Interviewer: The target is a protein containing a HicB-like antitoxin domain. Where does this 74-residue minibinder sit on it?

Target sequence: MIYPIFIFSSTEGFDGYFPDIEGCFFAGNTFADISKNAEEAFAVHIETLMDEGFPLPTPPRDPQRYIGDPRLKEEGGILGFVDIDPTRYERKAVKFNLTMSQNLLTAIDKFIASHPAYKNRSQFLAELARDKIVS

Starting binder: SPEELIALATPRERLMVDLLIEMPVPEARLLLLSVKGFSKRSFRIVRELFRREASGPGAEEVDAAIDRAIERAR

Structure prediction before any mutation:
Amino acid sequence: MIYPIFIFSSTEGFDGYFPDIEGCFFAGNTFADISKNAEEAFAVHIETLMDEGFPLPTPPRDPQRYIGDPRLKEEGGILGFVDIDPTRYERKAVKFNLTMSQNLLTAIDKFIASHPAYKNRSQFLAELARDKIVS
Amino acid sequence: SPEELIALATPRERLMVDLLIEMPVPEARLLLLSVKGFSKRSFRIVRELFRREASGPGAEEVDAAIDRAIERAR
């Protein structure tokens, strides 16, 4: 997923936050460090949310809406982006049993086989569930 | 001085203060424990802004949590 970030100059280098993720902050000594440090801050934020039993953050807004955002213009900020897979930071995969009709499971397997974006049943189902929950 | 620190405040630090004022105390404490990229100076800026802007129940508890964050920070 593409997450917008707002970046500002500071006397210590650069700092900023994710406009779509409340309380997710980062900093870096150089501009070159920002993407990595933003991803690390995201990882810590996600782990904290999971420890407290909260869901993963909502999907990022359309990045184009941040062009000309007053928070950037008024403070001389820069709009940046990081590409993060939030499912990478889920701490624990839980195994569970479910019942599904044989016909549906066969259709799922055929769909996965013909769509390179999906590697297996677990990934397919997790992405569908996430999309439905955050819609 | 407090005035000099506040003059250095970035949009990130001002946003942190706004969140700390609006959040329930347990959430504010969690934010201060988990946040990345705040130095001692950044937390001192946050503390000075918070002291000027915050009032009401829980403000003393959040102020104490900011002091603990300063002690932990590099």
């Amino acid at each position: 997923m593409i997450y917008p970030i707002f970046i500002f100059s500071s006397t210590e280098g650069f700092d900023g936050y994710f406009p779509d993720i409340e309380g997710c902050f980062f900093a870096g000594n150089t501009f070159a460090d920002i993407s990595k440090n933003a991803e690390e801050a995201f990882a810590v934020h996600i782990e904290t949310l999971m420890d407290e039993g909260f869901p993963l953050p909502t999907p990022p807004r359309d990045p184009q809406r941040y062009i000309g955002d007053p928070r950037l213009k008024e403070e001389g900020g820069i709009l940046g982006f990081v590409d993060i897979d939030p499912t990478r930071y889920e701490r624990k995969a839980v195994k569970f049993n479910l019942t599904m009709s044989q016909n549906l499971l066969t259709a799922i397997d055929k769909f996965i086989a013909s769509h390179p974006a999906y590697k297996n049943r677990s990934q397919f189902l997790a992405e569908l569930a996430r999309d439905k929950i955050v819609s | 001085s407090p005035e000099e620190l506040i003059a250095l405040a970035t949009p990130r630090e001002r946003l942190m203060v706004d969140l700390l004022i609006e959040m329930p105390v347990p959430e504010a404490r969690l934010l201060l424990l988990s946040v990345k990229g705040f130095s001692k100076r950044s937390f001192r800026i946050v503390r000075e802004l918070f002291r000027r802007e915050a009032s009401g129940p829980g403000a003393e508890e959040v102020d104490a949590a900011i002091d603990r964050a300063i002690e932990r920070a590099r």

Designer: It covers the target's strands around D15, Y17 and F25, and a helix carrying V44 and T48. All structures and outcomes here are computational predictions, and none has been measured.

Interviewer: Each mutant is compared with the parent sequence, the best so far. How does the binder fare with L19R/L30Q?

Designer: Predicted affinity is much lower. L19 lies against target E22 and F25, and L30 against target T48 and E52. The mutant cannot be placed reliably, perhaps because polar replacements disrupt that packing.

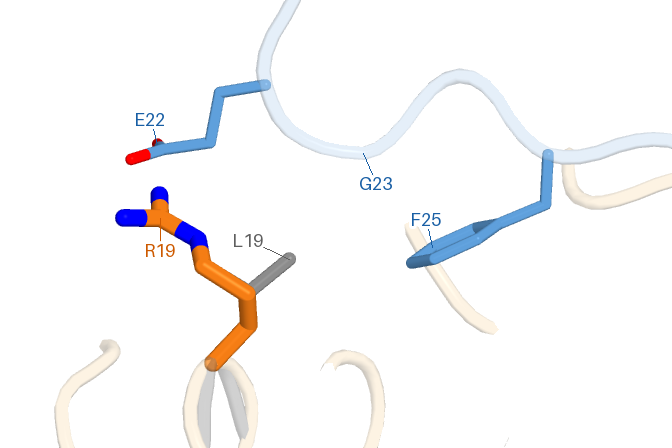
L19R overlaid on the parent's pose, with the old side chain gray, the new one orange, and target E22, G23 and F25 blue. Here and below, any dashes link polar atoms that lie close in one sampled model; a bond that most other predictions lack is treated as absent in the text.

Interviewer: What about L15Q/L31T?

Designer: Predicted affinity is much higher, making this the parent sequence. Q15 still meets target Y17 and F25, while T31 keeps target G23 and adds F25. The binder shifts, its T10 letting go as its R12 reaches target F8, Y17 and E75. Neither replacement can be credited alone.

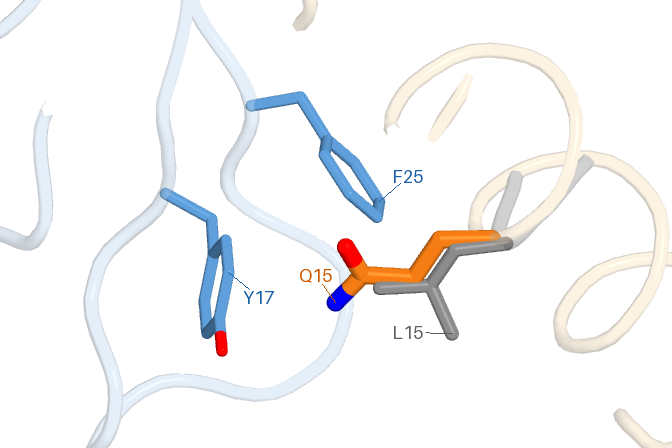
L15Q beside target Y17 and F25, with the old binder overlaid on the new pose.

Interviewer: And R12F?

Designer: It gives far lower predicted affinity. R12 rests on target F8, G16, Y17 and F25 and forms salt bridges with D15 and E75. Phenylalanine yields no dependable pose, possibly because its ring fits this acid-flanked spot poorly.

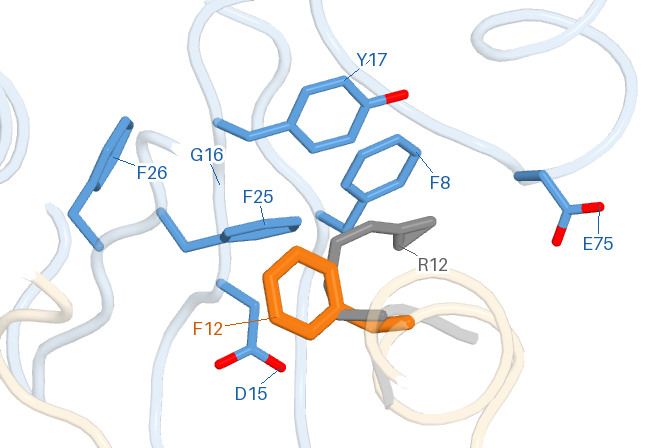
R12F among target F8, D15, Y17, F25 and E75.

Interviewer: What does R72W do?

Designer: Predicted affinity is essentially unchanged, so the parent sequence stays. Tryptophan gives up a salt bridge to target D131 and contact with V134 and S135, suggesting these contribute little.

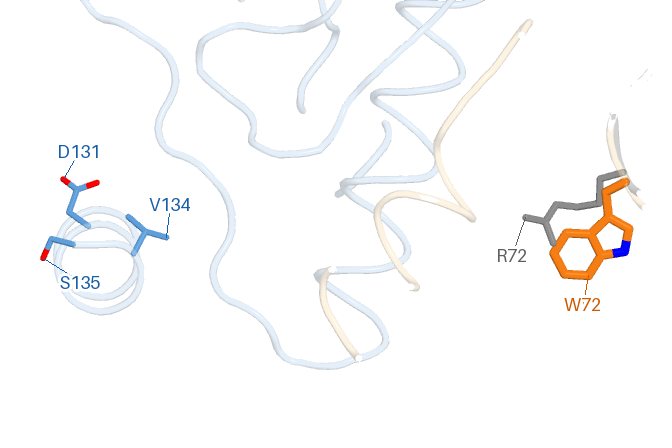
R72W near target D131, V134 and S135.

Interviewer: How about G37Y?

Designer: Predicted affinity is far lower. This loop glycine only grazes the target, whereas tyrosine presses on target F26, A27, N37 and A41 and hydrogen-bonds to E40. The binder shifts and its L30 loses target H45, so the bulk may disturb the fit nearby.

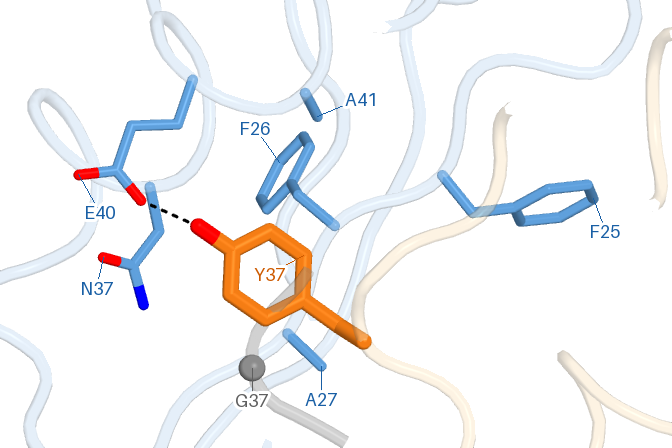
G37Y with target F26, A27, N37, E40 and A41.

Interviewer: What happens with R12M?

Designer: This mutant has much lower predicted affinity. Methionine retains most of arginine's packing but loses target F8 and the salt bridges to D15 and E75, apparently with nothing to compensate.

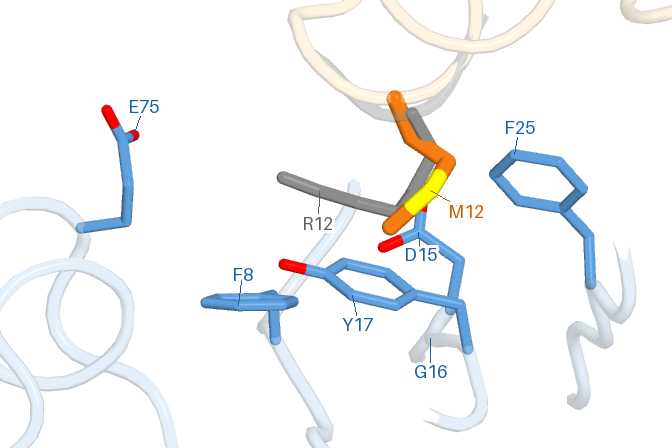
R12M with target F8, D15, Y17 and E75.

Interviewer: And L30I?

Designer: Predicted affinity is higher, and the replacement is kept. Isoleucine holds leucine's contacts with target H45, T48 and L49 and adds F54, so its branching probably suits this largely hydrophobic patch. Binder P26 also reaches F54, and binder R29 pairs with target E52.

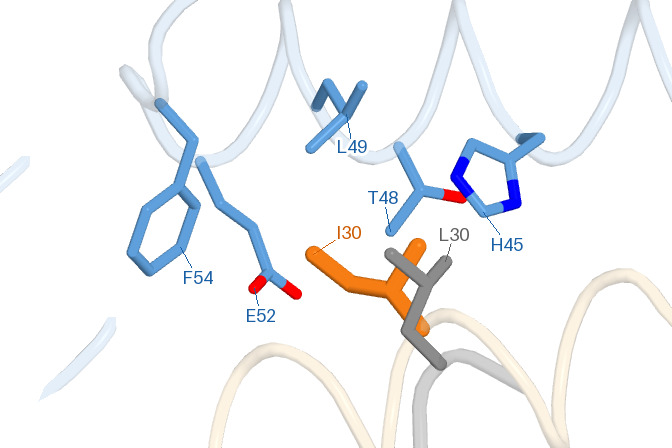
L30I against target H45, T48, L49 and F54.

Interviewer: What comes of E27L/K36R?

Designer: The pair has higher predicted affinity and joins the parent sequence. E27 has no stable partner, whereas L27 touches target F54. R36 keeps a backbone hydrogen bond to target A27 but loses the one to F25 and lysine's salt bridge to E40. Binder L33 gains target V134, and binder R68 gains target D131. Covering F54 may help, though the replacements aren't separated.

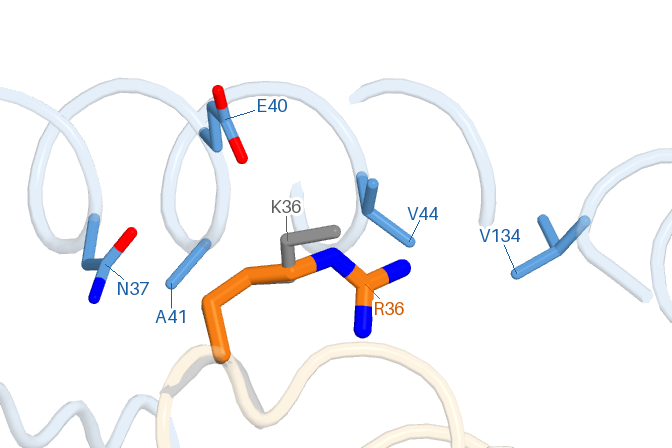
K36R near target N37, E40 and A41, with the old binder overlaid on the new pose.

Interviewer: How does G37L fare?

Designer: Predicted affinity ends up much lower. Leucine leans on target F26, A27 and N37, where glycine hardly makes contact, but binder T31 loses its hydrogen bond to the target's G23 backbone. The loop may need glycine's small size or flexibility.

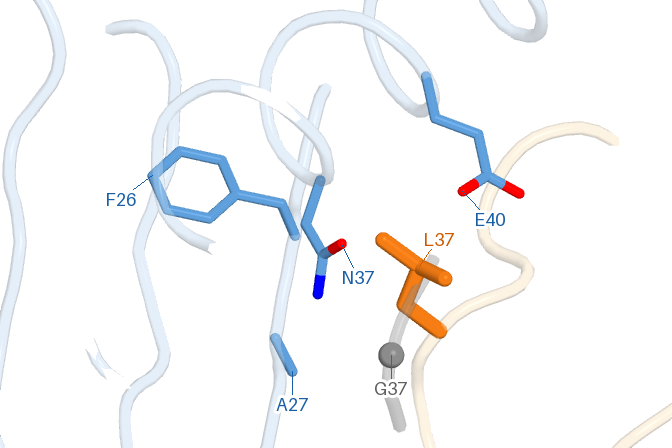
G37L beside target F26, A27 and N37.

Interviewer: And I30P/R72E?

Designer: Far lower predicted affinity results. P30 keeps target T48 and F54 but loses H45 and L49, while E72 loses target D131, V134 and S135. Since R72W sheds those contacts harmlessly, proline within a helix is the likelier cause, although glutamate could also repel D131.

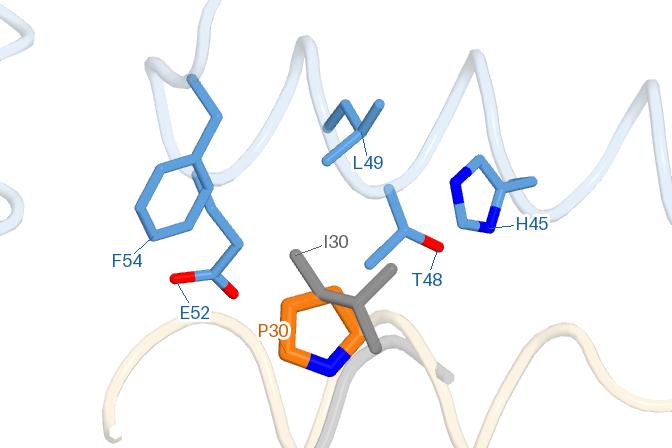
I30P with target H45, T48, L49 and F54.

Interviewer: What about G37W?

Designer: Predicted affinity is again much lower. Tryptophan adds hydrogen bonds to target N37 and E40, yet binder T31 loses its bond to target G23, and binder R29 its bridge to target E127. New local contacts seem not to repay the disturbance.

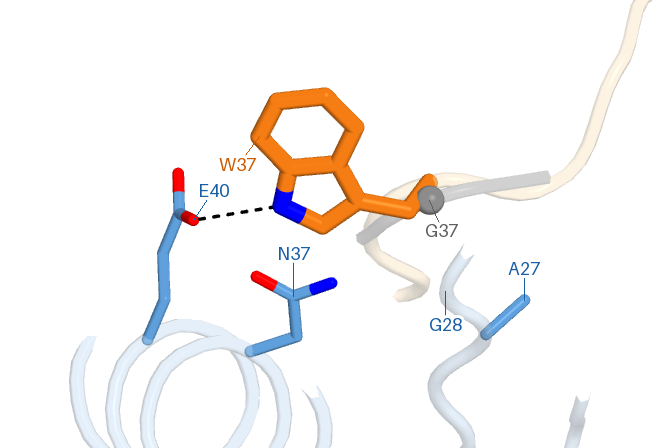
G37W near target A27, N37 and E40.

Interviewer: What follows from R36M/S42N?

Designer: Predicted affinity stays about level, and neither is kept. M36 preserves the backbone bond to target A27 and adds V44, suggesting charge is dispensable here. N42 loses only a glancing touch on target E12.

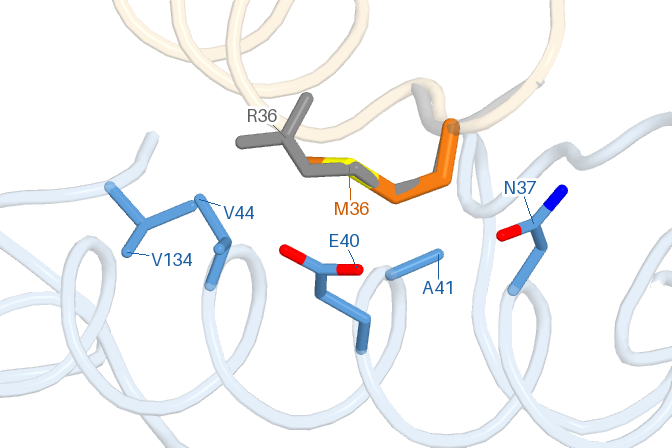
R36M beside target N37, E40, A41 and V44.

Interviewer: And R12P/V35I?

Designer: There is little change in predicted affinity, so the parent sequence stands. P12 loses the salt bridges but still touches target F8, D15, G16 and Y17, and I35 meets target F25 as valine does. Binder T10 regains a hydrogen bond to target D15, which might compensate, but the contacts don't fully explain this tolerance.

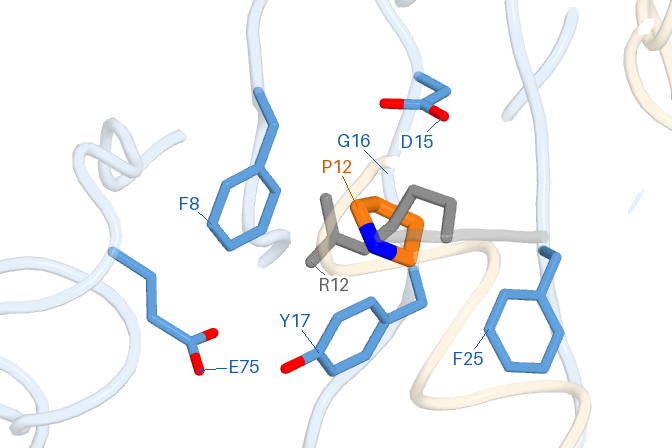
R12P among target F8, D15, G16, Y17 and E75.

Interviewer: What does S39K do?

Designer: It leaves predicted affinity much the same and isn't carried forward. A hydrogen bond to target E12 becomes a salt bridge, so either polar partner appears adequate.

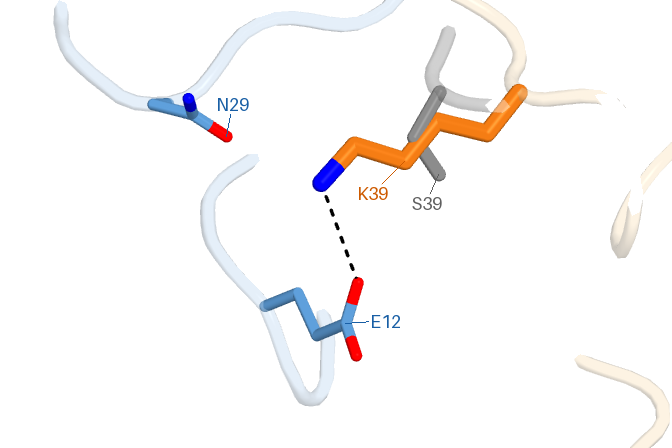
S39K near target E12 and N29.

Interviewer: How about Q15F/I30M?

Designer: Predicted affinity is lower. F15 meets target Y17 and F25 as glutamine does, while M30 trades target H45 for E52. Binder T31 also loses target F25 and its bond to G23. Either replacement could be responsible.

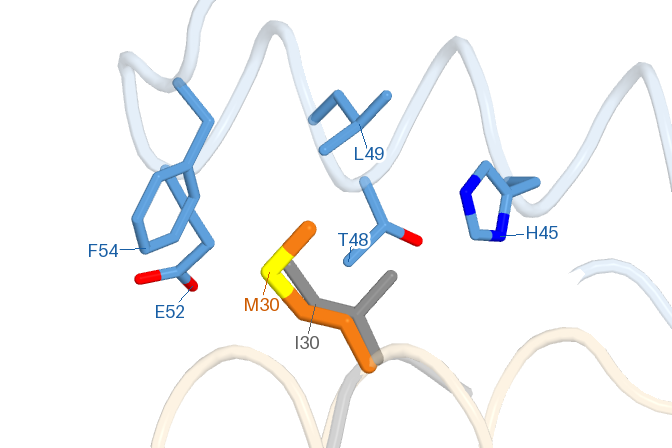
I30M with target H45, T48, L49, E52 and F54.

Interviewer: And L33H?

Designer: Predicted affinity is comparable, so leucine stays. Histidine keeps target T48 and exchanges R130 and V134 for V44, again suggesting that the target's C-terminal contacts are secondary.

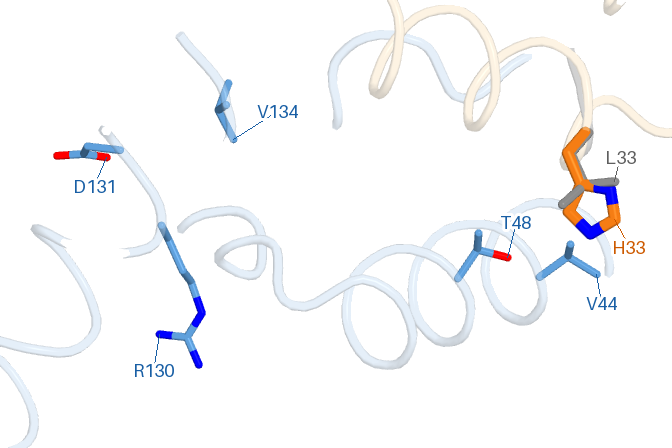
L33H near target V44, T48, R130 and V134.

Interviewer: What happens with R12K/L33A?

Designer: Predicted affinity is far lower. K12 pairs with target E12 and touches D15, but loses arginine's salt bridges and its packing on target F8, G16 and Y17. A33 gives up leucine's contacts and merely brushes target V44. Both losses may matter.

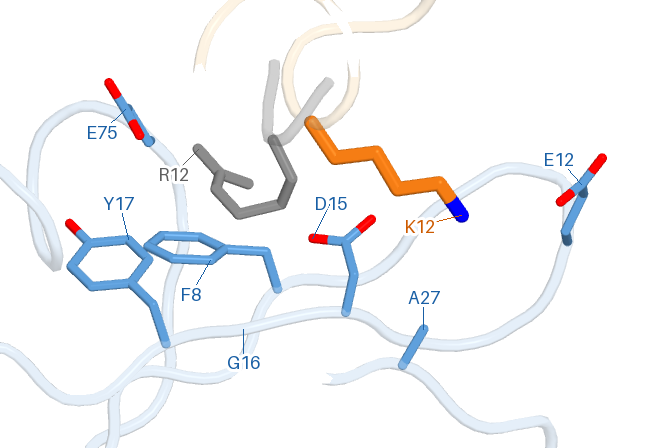
R12K with target F8, E12, D15, Y17 and E75.

Interviewer: Which design ranks best overall?

Designer: The one carrying L15Q/E27L/L30I/L31T/K36R, whose predicted affinity is much higher than the starting binder's.

Final binder: SPEELIALATPRERQMVDLLIEMPVPLARITLLSVRGFSKRSFRIVRELFRREASGPGAEEVDAAIDRAIERAR

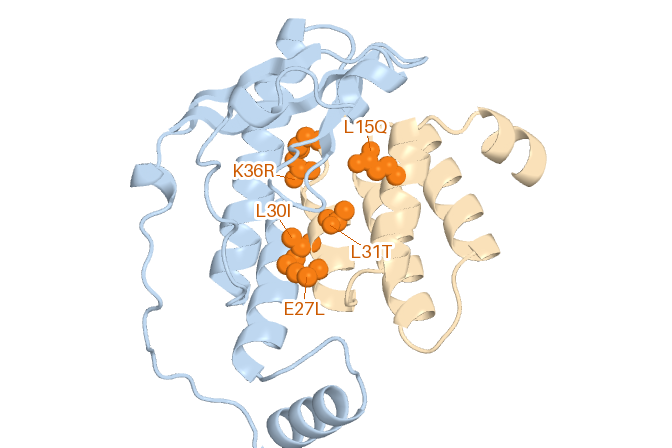
The final complex, with the target pale blue, the binder pale orange, and side chains that differ from the start as orange spheres.

Interviewer: So what does this target want from a binder?

Designer: The predictions favor arginine at binder position 12, lying on target F8 and Y17 and bridging to D15 and E75. Proline matches it in a mutant that also carries V35I. Around target F25, they favor binder Q15 and T31 together, alongside hydrophobic M16, L19, V35 and F38. Near target F54, they favor isoleucine at binder position 30, with leucine at 27 as a possible help.

Binder position 36 bonds to target A27 through its backbone and, like 33, 39 and 72, tolerates some variation. The predictions argue against bulky replacements for glycine 37 and against phenylalanine or methionine at 12. With less certainty, because they come paired with other replacements, they also disfavor lysine at 12, arginine at 19, and proline, glutamine or methionine at 30.